# Designing a minibinder against a Neisseria CdiI domain

An exposed β-strand edge poses a chemical problem: its backbone groups must trade water for a partner's hydrogen bonds, while the side chains on either side must also fit. Here a 78-residue minibinder meets such an edge on a CdiI C-terminal domain-containing protein from Neisseria. However plausible they look, all structures and binding effects below are computed, not measured.

Target sequence: MFGIFFKDKGTSFDNGYGMHILASISLGEYVEELHIPIDYWGIEEYKNSWATSIADGIEKKQHSVLITSMHEPESLNFISTWIIYYDGEISYKSAFTYQ

Starting binder: MKVAKLSSDEGLEEQLKEVAKEFDVDSEKFVSDVLSAKEELKNLVLRYPSKVEVSTEFTFYKTKELLFFRMTLFYTPV

The predicted pose of the binder on its target:
């Protein structure tokens, strides 16, 4: 299974560094829990960014950058991403899901 | 699953060639694609009003189906 899945229909929590939403990323057999900050970008901004990056990466057969942590620049000074590297004939377009 | 972590981007191209060798992937394409992904993210940050200092951390993963990586870009306005 390939995708980023928000848990508990967007239930948010404060992890000490602002409001976050619980999600998981699945990349075939690899699964990891994500804490996605939502004080600056909301869920729709993340989803739109993911959709664009996946479509562009598949079309160009390069990579897709999935931003999972976007903060206001003056608040925190980093951006966290996951990059899917497209090598060979594998298509992820129909399998990649986000909710 | 193979995992490789780069905690510094000094000599990044040389480090990426070593990862490519370990993962048994085409070195030229791998290095080019990772540097392109880094540049894409830097350009996102440069939309801010001041110059920034940038460093990156990488963790690369190779499974039977995928090559993927985590990249964290750290920046400080100058």
């Amino acid at each position: 299974m390939f995708g980023i899945f928000f848990k508990d229909k967007g239930t948010s929590f404060d992890n000490g560094y602002g409001m976050h939403i619980l999600a998981s990323i699945s990349l075939g057999e690899y699964v990891e829990e994500l804490h996605i900050p939502i004080d600056y970008w909301g869920i729709e901004e993340y989803k739109n960014s993911w959709a664009t990056s996946i479509a562009d990466g598949i079309e160009k057969k390069q990579h897709s950058v999935l931003i999972t942590s976007m903060h206001e620049p003056e608040s925190l000074n980093f951006i966290s991403t996951w990059i899917i590297y497209y090598d060979g004939e594998i298509s992820y377009k129909s399998a990649f899901t986000y909710q | 699953m193979k995992v490789a972590k780069l905690s510094s981007d000094e000599g990044l191209e040389e480090q990426l060639k070593e990862v490519a060798k370990e993962f048994d992937v085409d070195s030229e394409k791998f290095v080019s694609d990772v540097l392109s992904a880094k540049e894409e993210l830097k350009n996102l940050v440069l939309r801010y009003p001041s110059k920034v200092e940038v460093s990156t951390e990488f963790t690369f993963y190779k499974t039977k189906e995928l090559l993927f990586f985590r990249m964290t870009l750290f920046y400080t306005p100058v």

The binder's third strand pairs with the target's backbone from Asn77 to Tyr85, and its second helix lies alongside. Mutations are always in the binder. Each variant is built from, and compared with, the incumbent, the best design so far.

## Variant 1

Q: Ala37 rests against target His63, and Phe68 against target Leu27, Tyr30 and Trp82. What does Ala37→Gln + Phe68→Tyr do?

A: It brings a large predicted loss. No reliable bound arrangement emerges, so contacts cannot explain it. Both mutations add polar bulk, and either could be responsible.

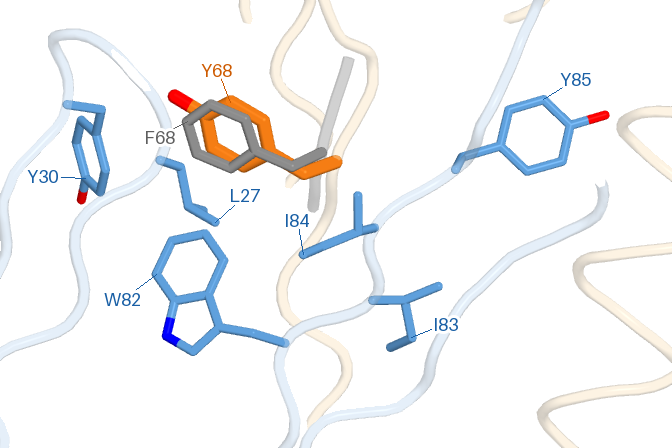
Phe68→Tyr near target Leu27, Tyr30 and Trp82, with the old side chain gray, the new one orange and target residues blue. Only one of the repeated predictions is pictured each time, with dashes for its possible hydrogen bonds; the text goes by what most predictions agree on, which may be fewer bonds.

## Variant 2

Q: Phe30 and Leu67 touch target Tyr85, while Phe68 meets target Leu27, Tyr30 and Trp82. How does Phe30→Val + Leu67→Tyr + Phe68→Thr fare?

A: It is predicted to impair binding. Tyr67 preserves leucine's contacts, but Val30 falls away from the target, and Thr68 abandons the old patch for target Ile84 and the Ile83 backbone. Losing two rings probably costs hydrophobic packing.

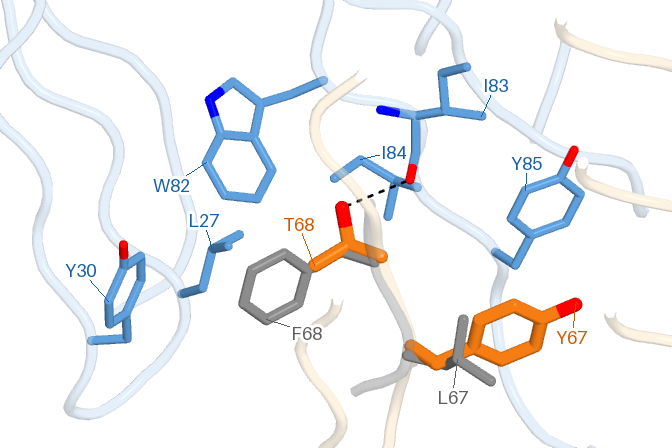
Phe68→Thr + Leu67→Tyr with target Leu27, Tyr30, Trp82 and Tyr85.

## Variant 3

Q: Pro49, in a loop, has no lasting contact with the target. What follows from Pro49→Tyr?

A: A predicted gain, making this the incumbent. Tyr49 lies against target Pro73. Aromatic faces pair well with proline rings, so the added contact is the likely reason.

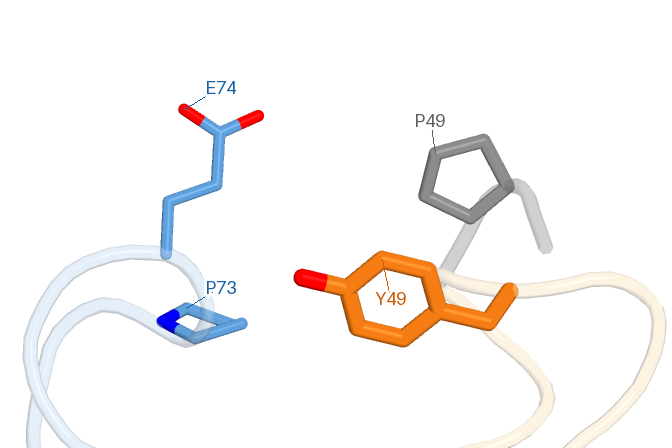
Pro49→Tyr beside target Pro73 and Glu74.

## Variant 4

Q: Tyr49 leans on target Pro73. What happens with Tyr49→Phe?

A: Predicted binding is about the same, and tyrosine stays. Phe49 touches target Pro73 and Glu74, suggesting that the ring matters more than its hydroxyl.

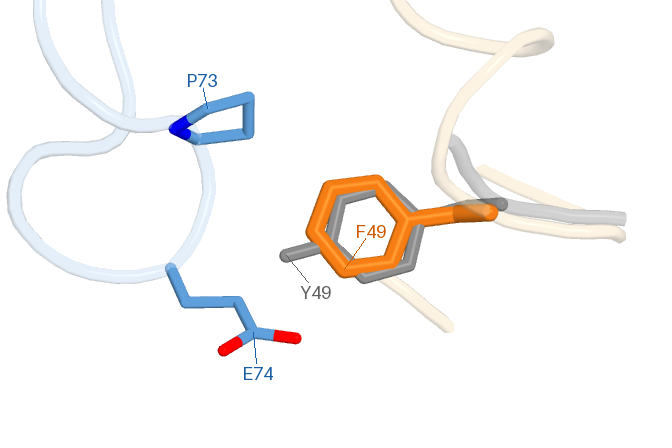
Tyr49→Phe beside target Pro73 and Glu74.

## Variant 5

Q: Tyr49 touches target Pro73, Leu66 target Phe2, Leu27 and Tyr92, and Phe74 target Phe78. What about Tyr49→Phe + Leu66→Val + Phe74→Met?

A: The model sees little change, so the incumbent remains. Phe49 behaves as before, Met74 still meets target Phe78, and Val66 gives up only target Leu27. These hydrophobic substitutes seem adequate.

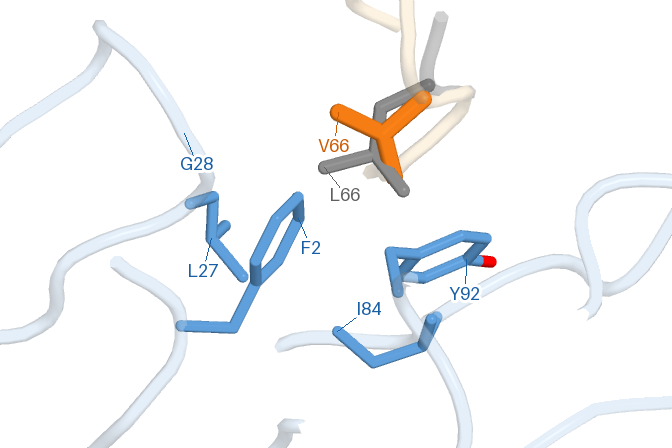
Leu66→Val with target Phe2, Leu27 and Tyr92.

## Variant 6

Q: Phe69 covers target Ile83. Arg70 forms a salt bridge with target Glu32 and lies against target Trp82. How does Phe69→Met + Arg70→Lys compare?

A: It is level in predicted binding and is not kept. Lys70 retains both interactions, as suits another long, positive side chain. Met69 touches target Ile83 and Tyr85, while binder Phe30 loses Tyr85.

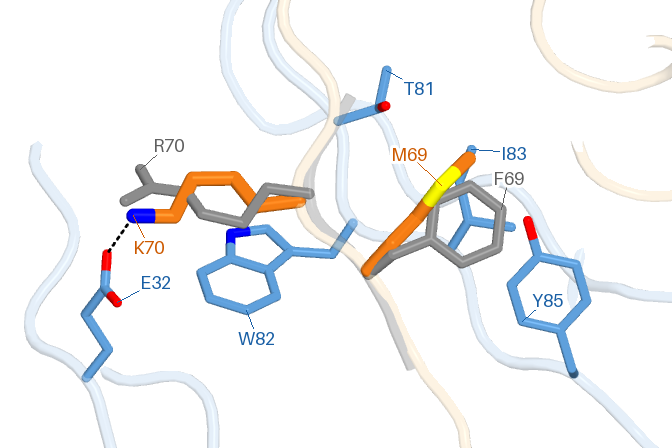
Phe69→Met + Arg70→Lys with target Glu32, Trp82, Ile83 and Tyr85.

## Variant 7

Q: Glu65 grazes target Tyr92, Leu66 meets target Phe2, Leu27 and Tyr92, and Phe69 covers target Ile83. What does Glu65→Ile + Leu66→Ala + Phe69→Ile do?

A: Predicted binding hardly moves, and the incumbent holds. Ile65 only brushes the target, Ala66 keeps just target Phe2, and Ile69 still covers target Ile83. Position 66 appears tolerant of smaller side chains.

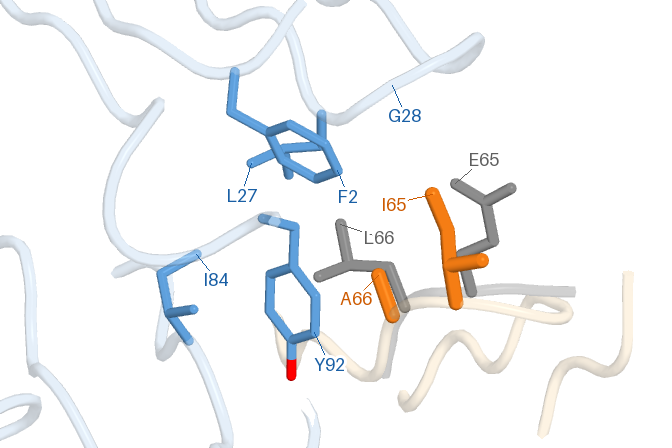
Leu66→Ala + Glu65→Ile with target Phe2, Leu27 and Tyr92.

## Variant 8

Q: Tyr61 touches target Tyr30 and Trp82, Phe68 those two and target Leu27, and Leu67 target Tyr85. What comes of Tyr61→Gln + Leu67→Glu + Phe68→Tyr?

A: This variant is much less likely to bind, by the model. Gln61 loses target Trp82, and Glu67 brings negative charge near target Asp87. Tyr68 keeps its partners and adds target Ile84, but carries a hydroxyl into a hydrophobic patch. Any of these could hurt; Tyr68 is shared with the other large loss so far.

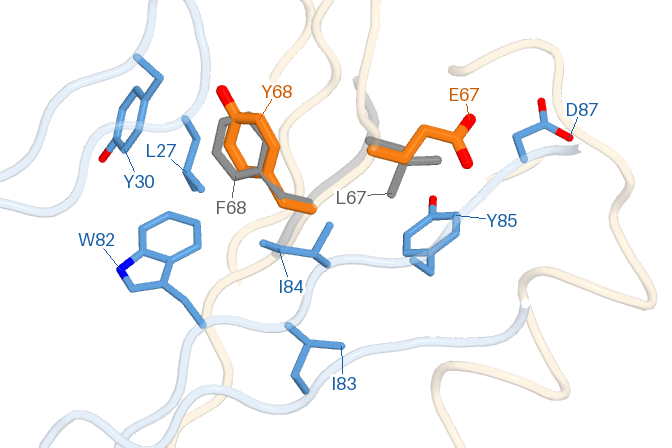
Phe68→Tyr + Leu67→Glu with target Leu27, Tyr30, Trp82, Tyr85 and Asp87.

## Variant 9

Q: Met71 hydrogen-bonds through its backbone to target Thr81 and rests its side chain on target Ile83. What is the effect of Met71→Lys?

A: A large predicted loss results. The backbone bonds survive, but the Ile83 contact disappears. Lysine resembles methionine in length, yet its charge is probably costly to shield from water beside this hydrophobic residue.

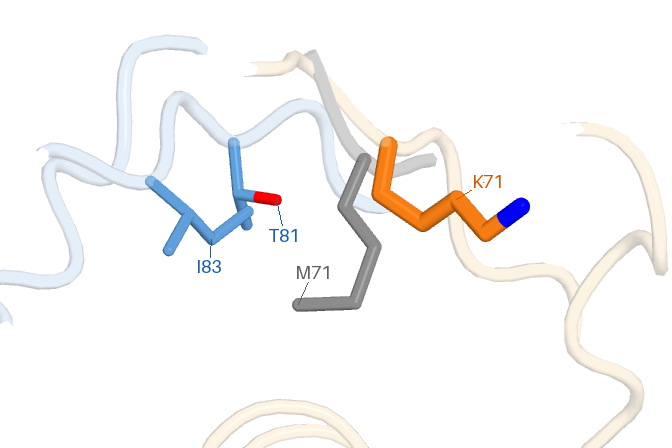
Met71→Lys with target Thr81 and Ile83.

## Variant 10

Q: Thr72 sits against target Phe78. What does Thr72→Arg do?

A: It leaves predicted binding essentially unchanged, so threonine stays. Arg72 trades the Phe78 contact for a hydrogen bond to target Ser80, apparently an even exchange. Unlike its neighbor, this position accepts a charge.

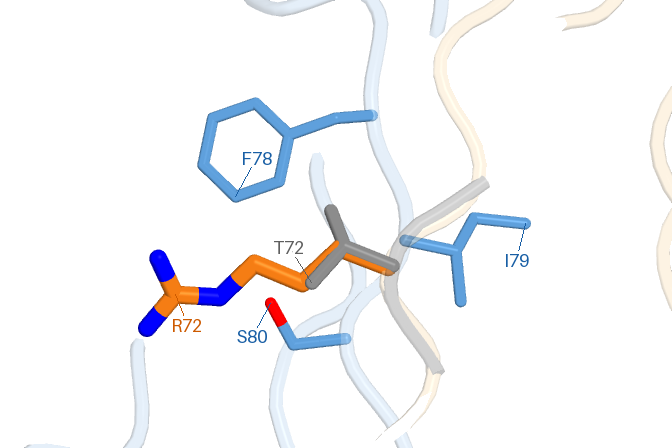
Thr72→Arg with target Phe78 and Ser80.

## Variant 11

Q: Lys29 hydrogen-bonds to the backbone of target Tyr86. Tyr48 bonds to target Tyr40 and touches target Pro73, and Leu66 meets target Phe2, Leu27 and Tyr92. How does Lys29→Arg + Tyr48→Phe + Leu66→Met fare?

A: It is predicted to improve binding and becomes the incumbent. Arg29 bonds to the backbone of target Lys61, Gln62 and Tyr86 and lies against target Tyr85. Phe48 retains only Pro73, and Met66 keeps leucine's partners. Arginine's several hydrogen-bond donors may explain the gain, but no mutation is isolated.

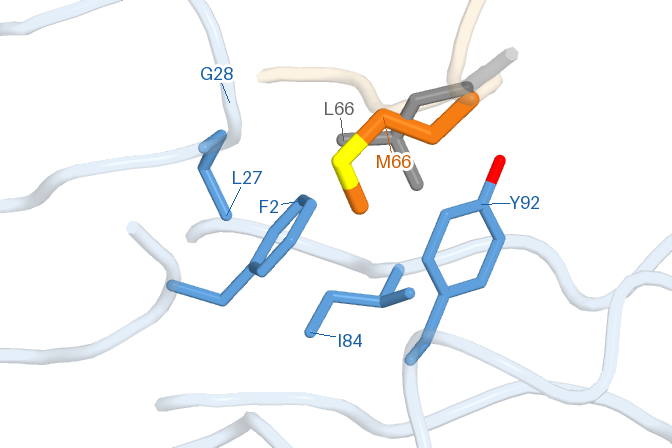
Leu66→Met with target Phe2, Leu27 and Tyr92.

## Variant 12

Q: Tyr49 touches target Pro73, and Thr72 target Phe78. Tyr75 lies against both and target Asn77, bonding to target Leu76 and Asn77. What about Tyr49→Trp + Thr72→Ser + Tyr75→Leu?

A: The predicted loss is large. Trp49 keeps target Pro73 and adds contacts, but Ser72 scarcely reaches the target. Leu75 retains backbone pairing while losing target Pro73, Phe78 and the Leu76 hydrogen bond. Thinner packing at the strand's end may be the cause, though tryptophan's bulk could contribute.

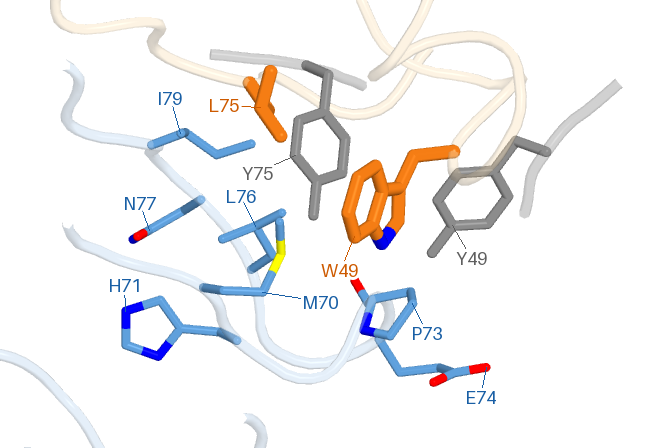
Tyr75→Leu + Tyr49→Trp with target Pro73, Leu76 and Asn77.

## Variant 13

Q: Phe30 touches target Tyr85, Ala37 just brushes target His63, Val65 and Ile83, and Phe74 meets target Phe78. What follows from Phe30→Leu + Ala37→Arg + Phe74→Tyr?

A: Binding becomes less likely, by the model. Tyr74 keeps its partner, but Leu30 loses steady contact. Arg37 reaches target Val65 and bonds to target His63, while binder Glu40 loses its own His63 bond. Crowding or the missing ring may outweigh the new contacts.

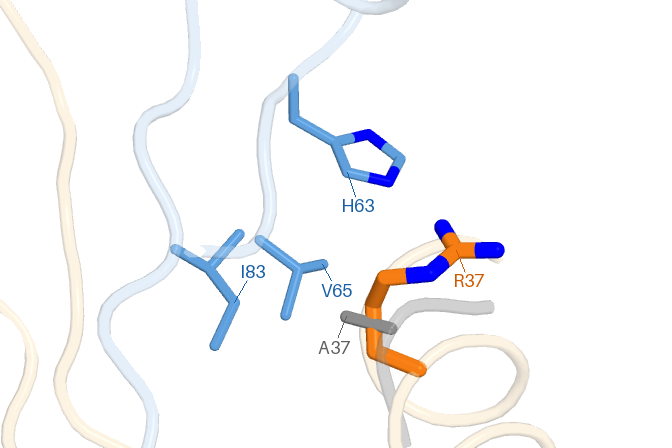
Ala37→Arg with target His63, Val65 and Ile83.

## Variant 14

Q: Arg29 bonds to target Lys61, Gln62 and Tyr86 and touches target Tyr85, while Tyr49 leans on target Pro73. What does Arg29→Lys + Tyr49→Arg do?

A: Together they give a predicted loss. Lys29 keeps only the Tyr86 bond, and Arg49 merely skims target Pro73, Glu74 and Asn77. Both remove features of earlier gains, so either may contribute.

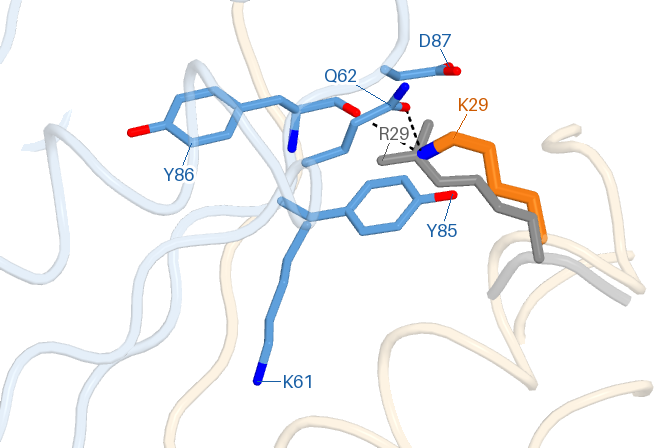
Arg29→Lys with target Lys61, Gln62, Tyr85 and Tyr86.

## Variant 15

Q: Leu67 lies against target Tyr85, and Met71 against target Ile83. How does Leu67→Met + Met71→His compare?

A: The pair is predicted to impair binding. Both positions keep their contacts, which leaves the result unexplained. A polar side chain at 71 would fit the earlier lysine result, but Met67 cannot be ruled out.

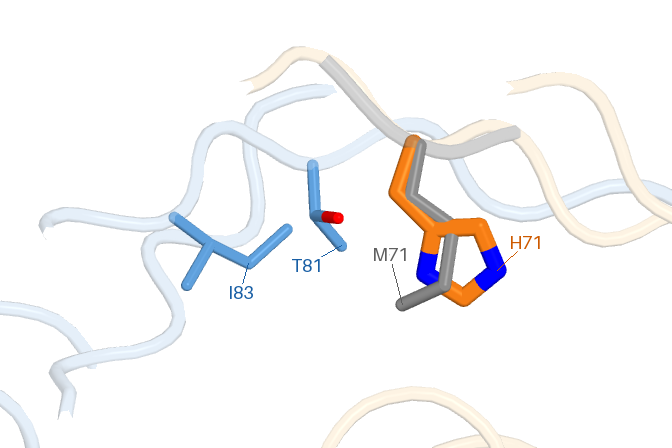
Met71→His with target Thr81 and Ile83.

## Variant 16

Q: Met1 touches target Tyr30, Phe30 target Tyr85, and Phe48 target Pro73. What happens with Met1→Leu + Phe30→Leu + Phe48→Ile?

A: The model predicts a loss. All three keep their partners, although binder Tyr75 loses its bond to target Leu76. The contacts say little; branched side chains may fit the target's rings less well than flat ones.

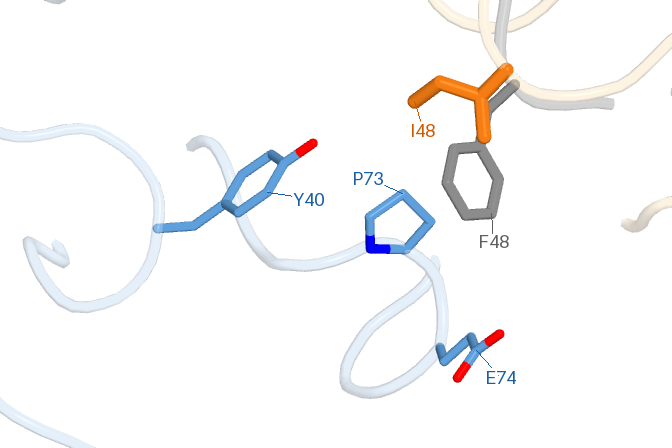
Phe48→Ile with target Tyr40, Pro73 and Glu74.

## Variant 17

Q: Glu22, in the first helix, has no steady target contact, and Phe69 covers target Ile83. What comes of Glu22→Phe + Phe69→Tyr?

A: This variant is more likely to bind, by the model, and takes over as incumbent. Phe22 stays off the interface, and Tyr69 keeps phenylalanine's contacts. Nearby, binder Phe30 and Asp33 gain hydrogen bonds to target Tyr85 and His63, respectively, while binder Arg29 loses one to target Lys61. The second helix may settle better, but neither mutation can be credited alone.

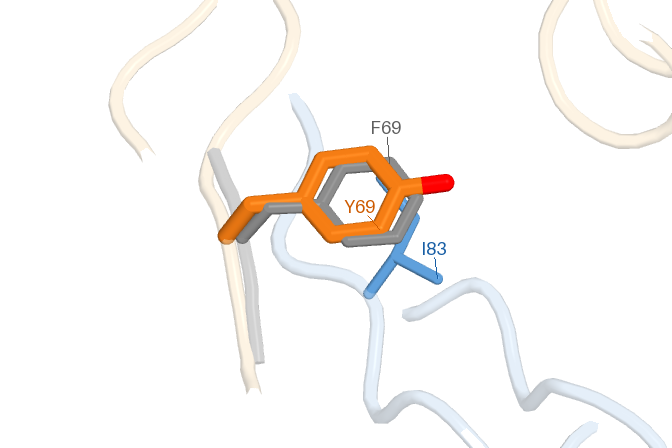
Phe69→Tyr beside target Ile83.

## Variant 18

Q: Tyr69 pairs with target Ile83 through its backbone and covers its side chain. What does Tyr69→Leu do?

A: It produces a predicted loss, so tyrosine stays. Leu69 keeps Ile83 and adds target Tyr85, but binder Phe30 loses its contacts with Tyr85. Since methionine and isoleucine roughly matched phenylalanine here, the advantage may belong to tyrosine specifically, perhaps through support of the neighboring helix.

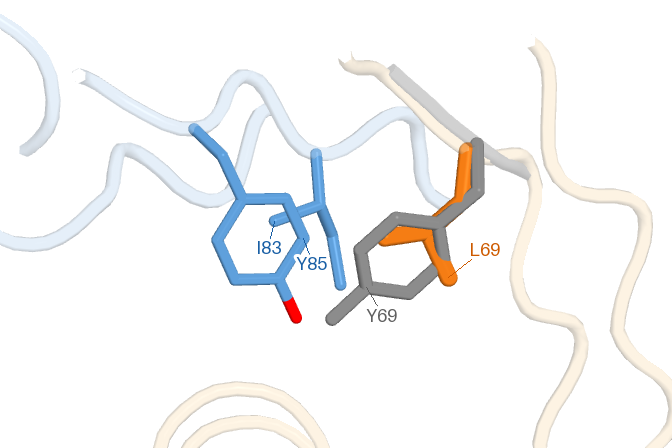
Tyr69→Leu with target Ile83 and Tyr85.

## The resulting design

Variant 17 is the best overall, a large predicted gain over the start with a confidently modelled interface. It carries Glu22→Phe + Lys29→Arg + Tyr48→Phe + Pro49→Tyr + Leu66→Met + Phe69→Tyr.

Final binder: MKVAKLSSDEGLEEQLKEVAKFFDVDSERFVSDVLSAKEELKNLVLRFYSKVEVSTEFTFYKTKEMLFYRMTLFYTPV

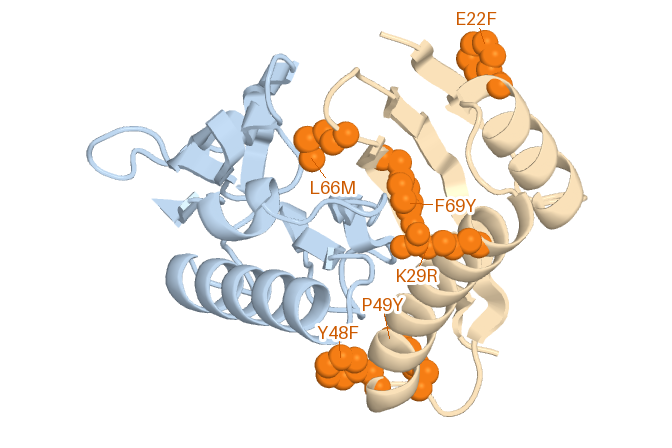
The whole final complex, with the target pale blue, the binder pale orange and side chains that differ from the start as orange spheres.

## What this target wants

The predictions favor a binder strand, positions 67 to 75, paired with the target's backbone and flanked by fitting side chains. The clearest evidence supports hydrophobic Met71 and Tyr69 over target Ile83, and tyrosine or phenylalanine at 49 against target Pro73.

Combined mutations suggest, less firmly, keeping Phe68 and Tyr61 at target Tyr30 and Trp82, Phe30 at target Tyr85, and rings at 48 and 75 around target Pro73. They also favor Arg29 for bonding to the target's backbone and a small residue at 37. Position 70 reaches target Glu32 with either arginine or lysine, while 66 and 72 allow some variety.

Above all, the predictions argue against lysine at 71. Polar replacements at 68, acid at 67 near target Asp87, and long side chains at 37 also appear only in predicted losses, though always alongside other mutations.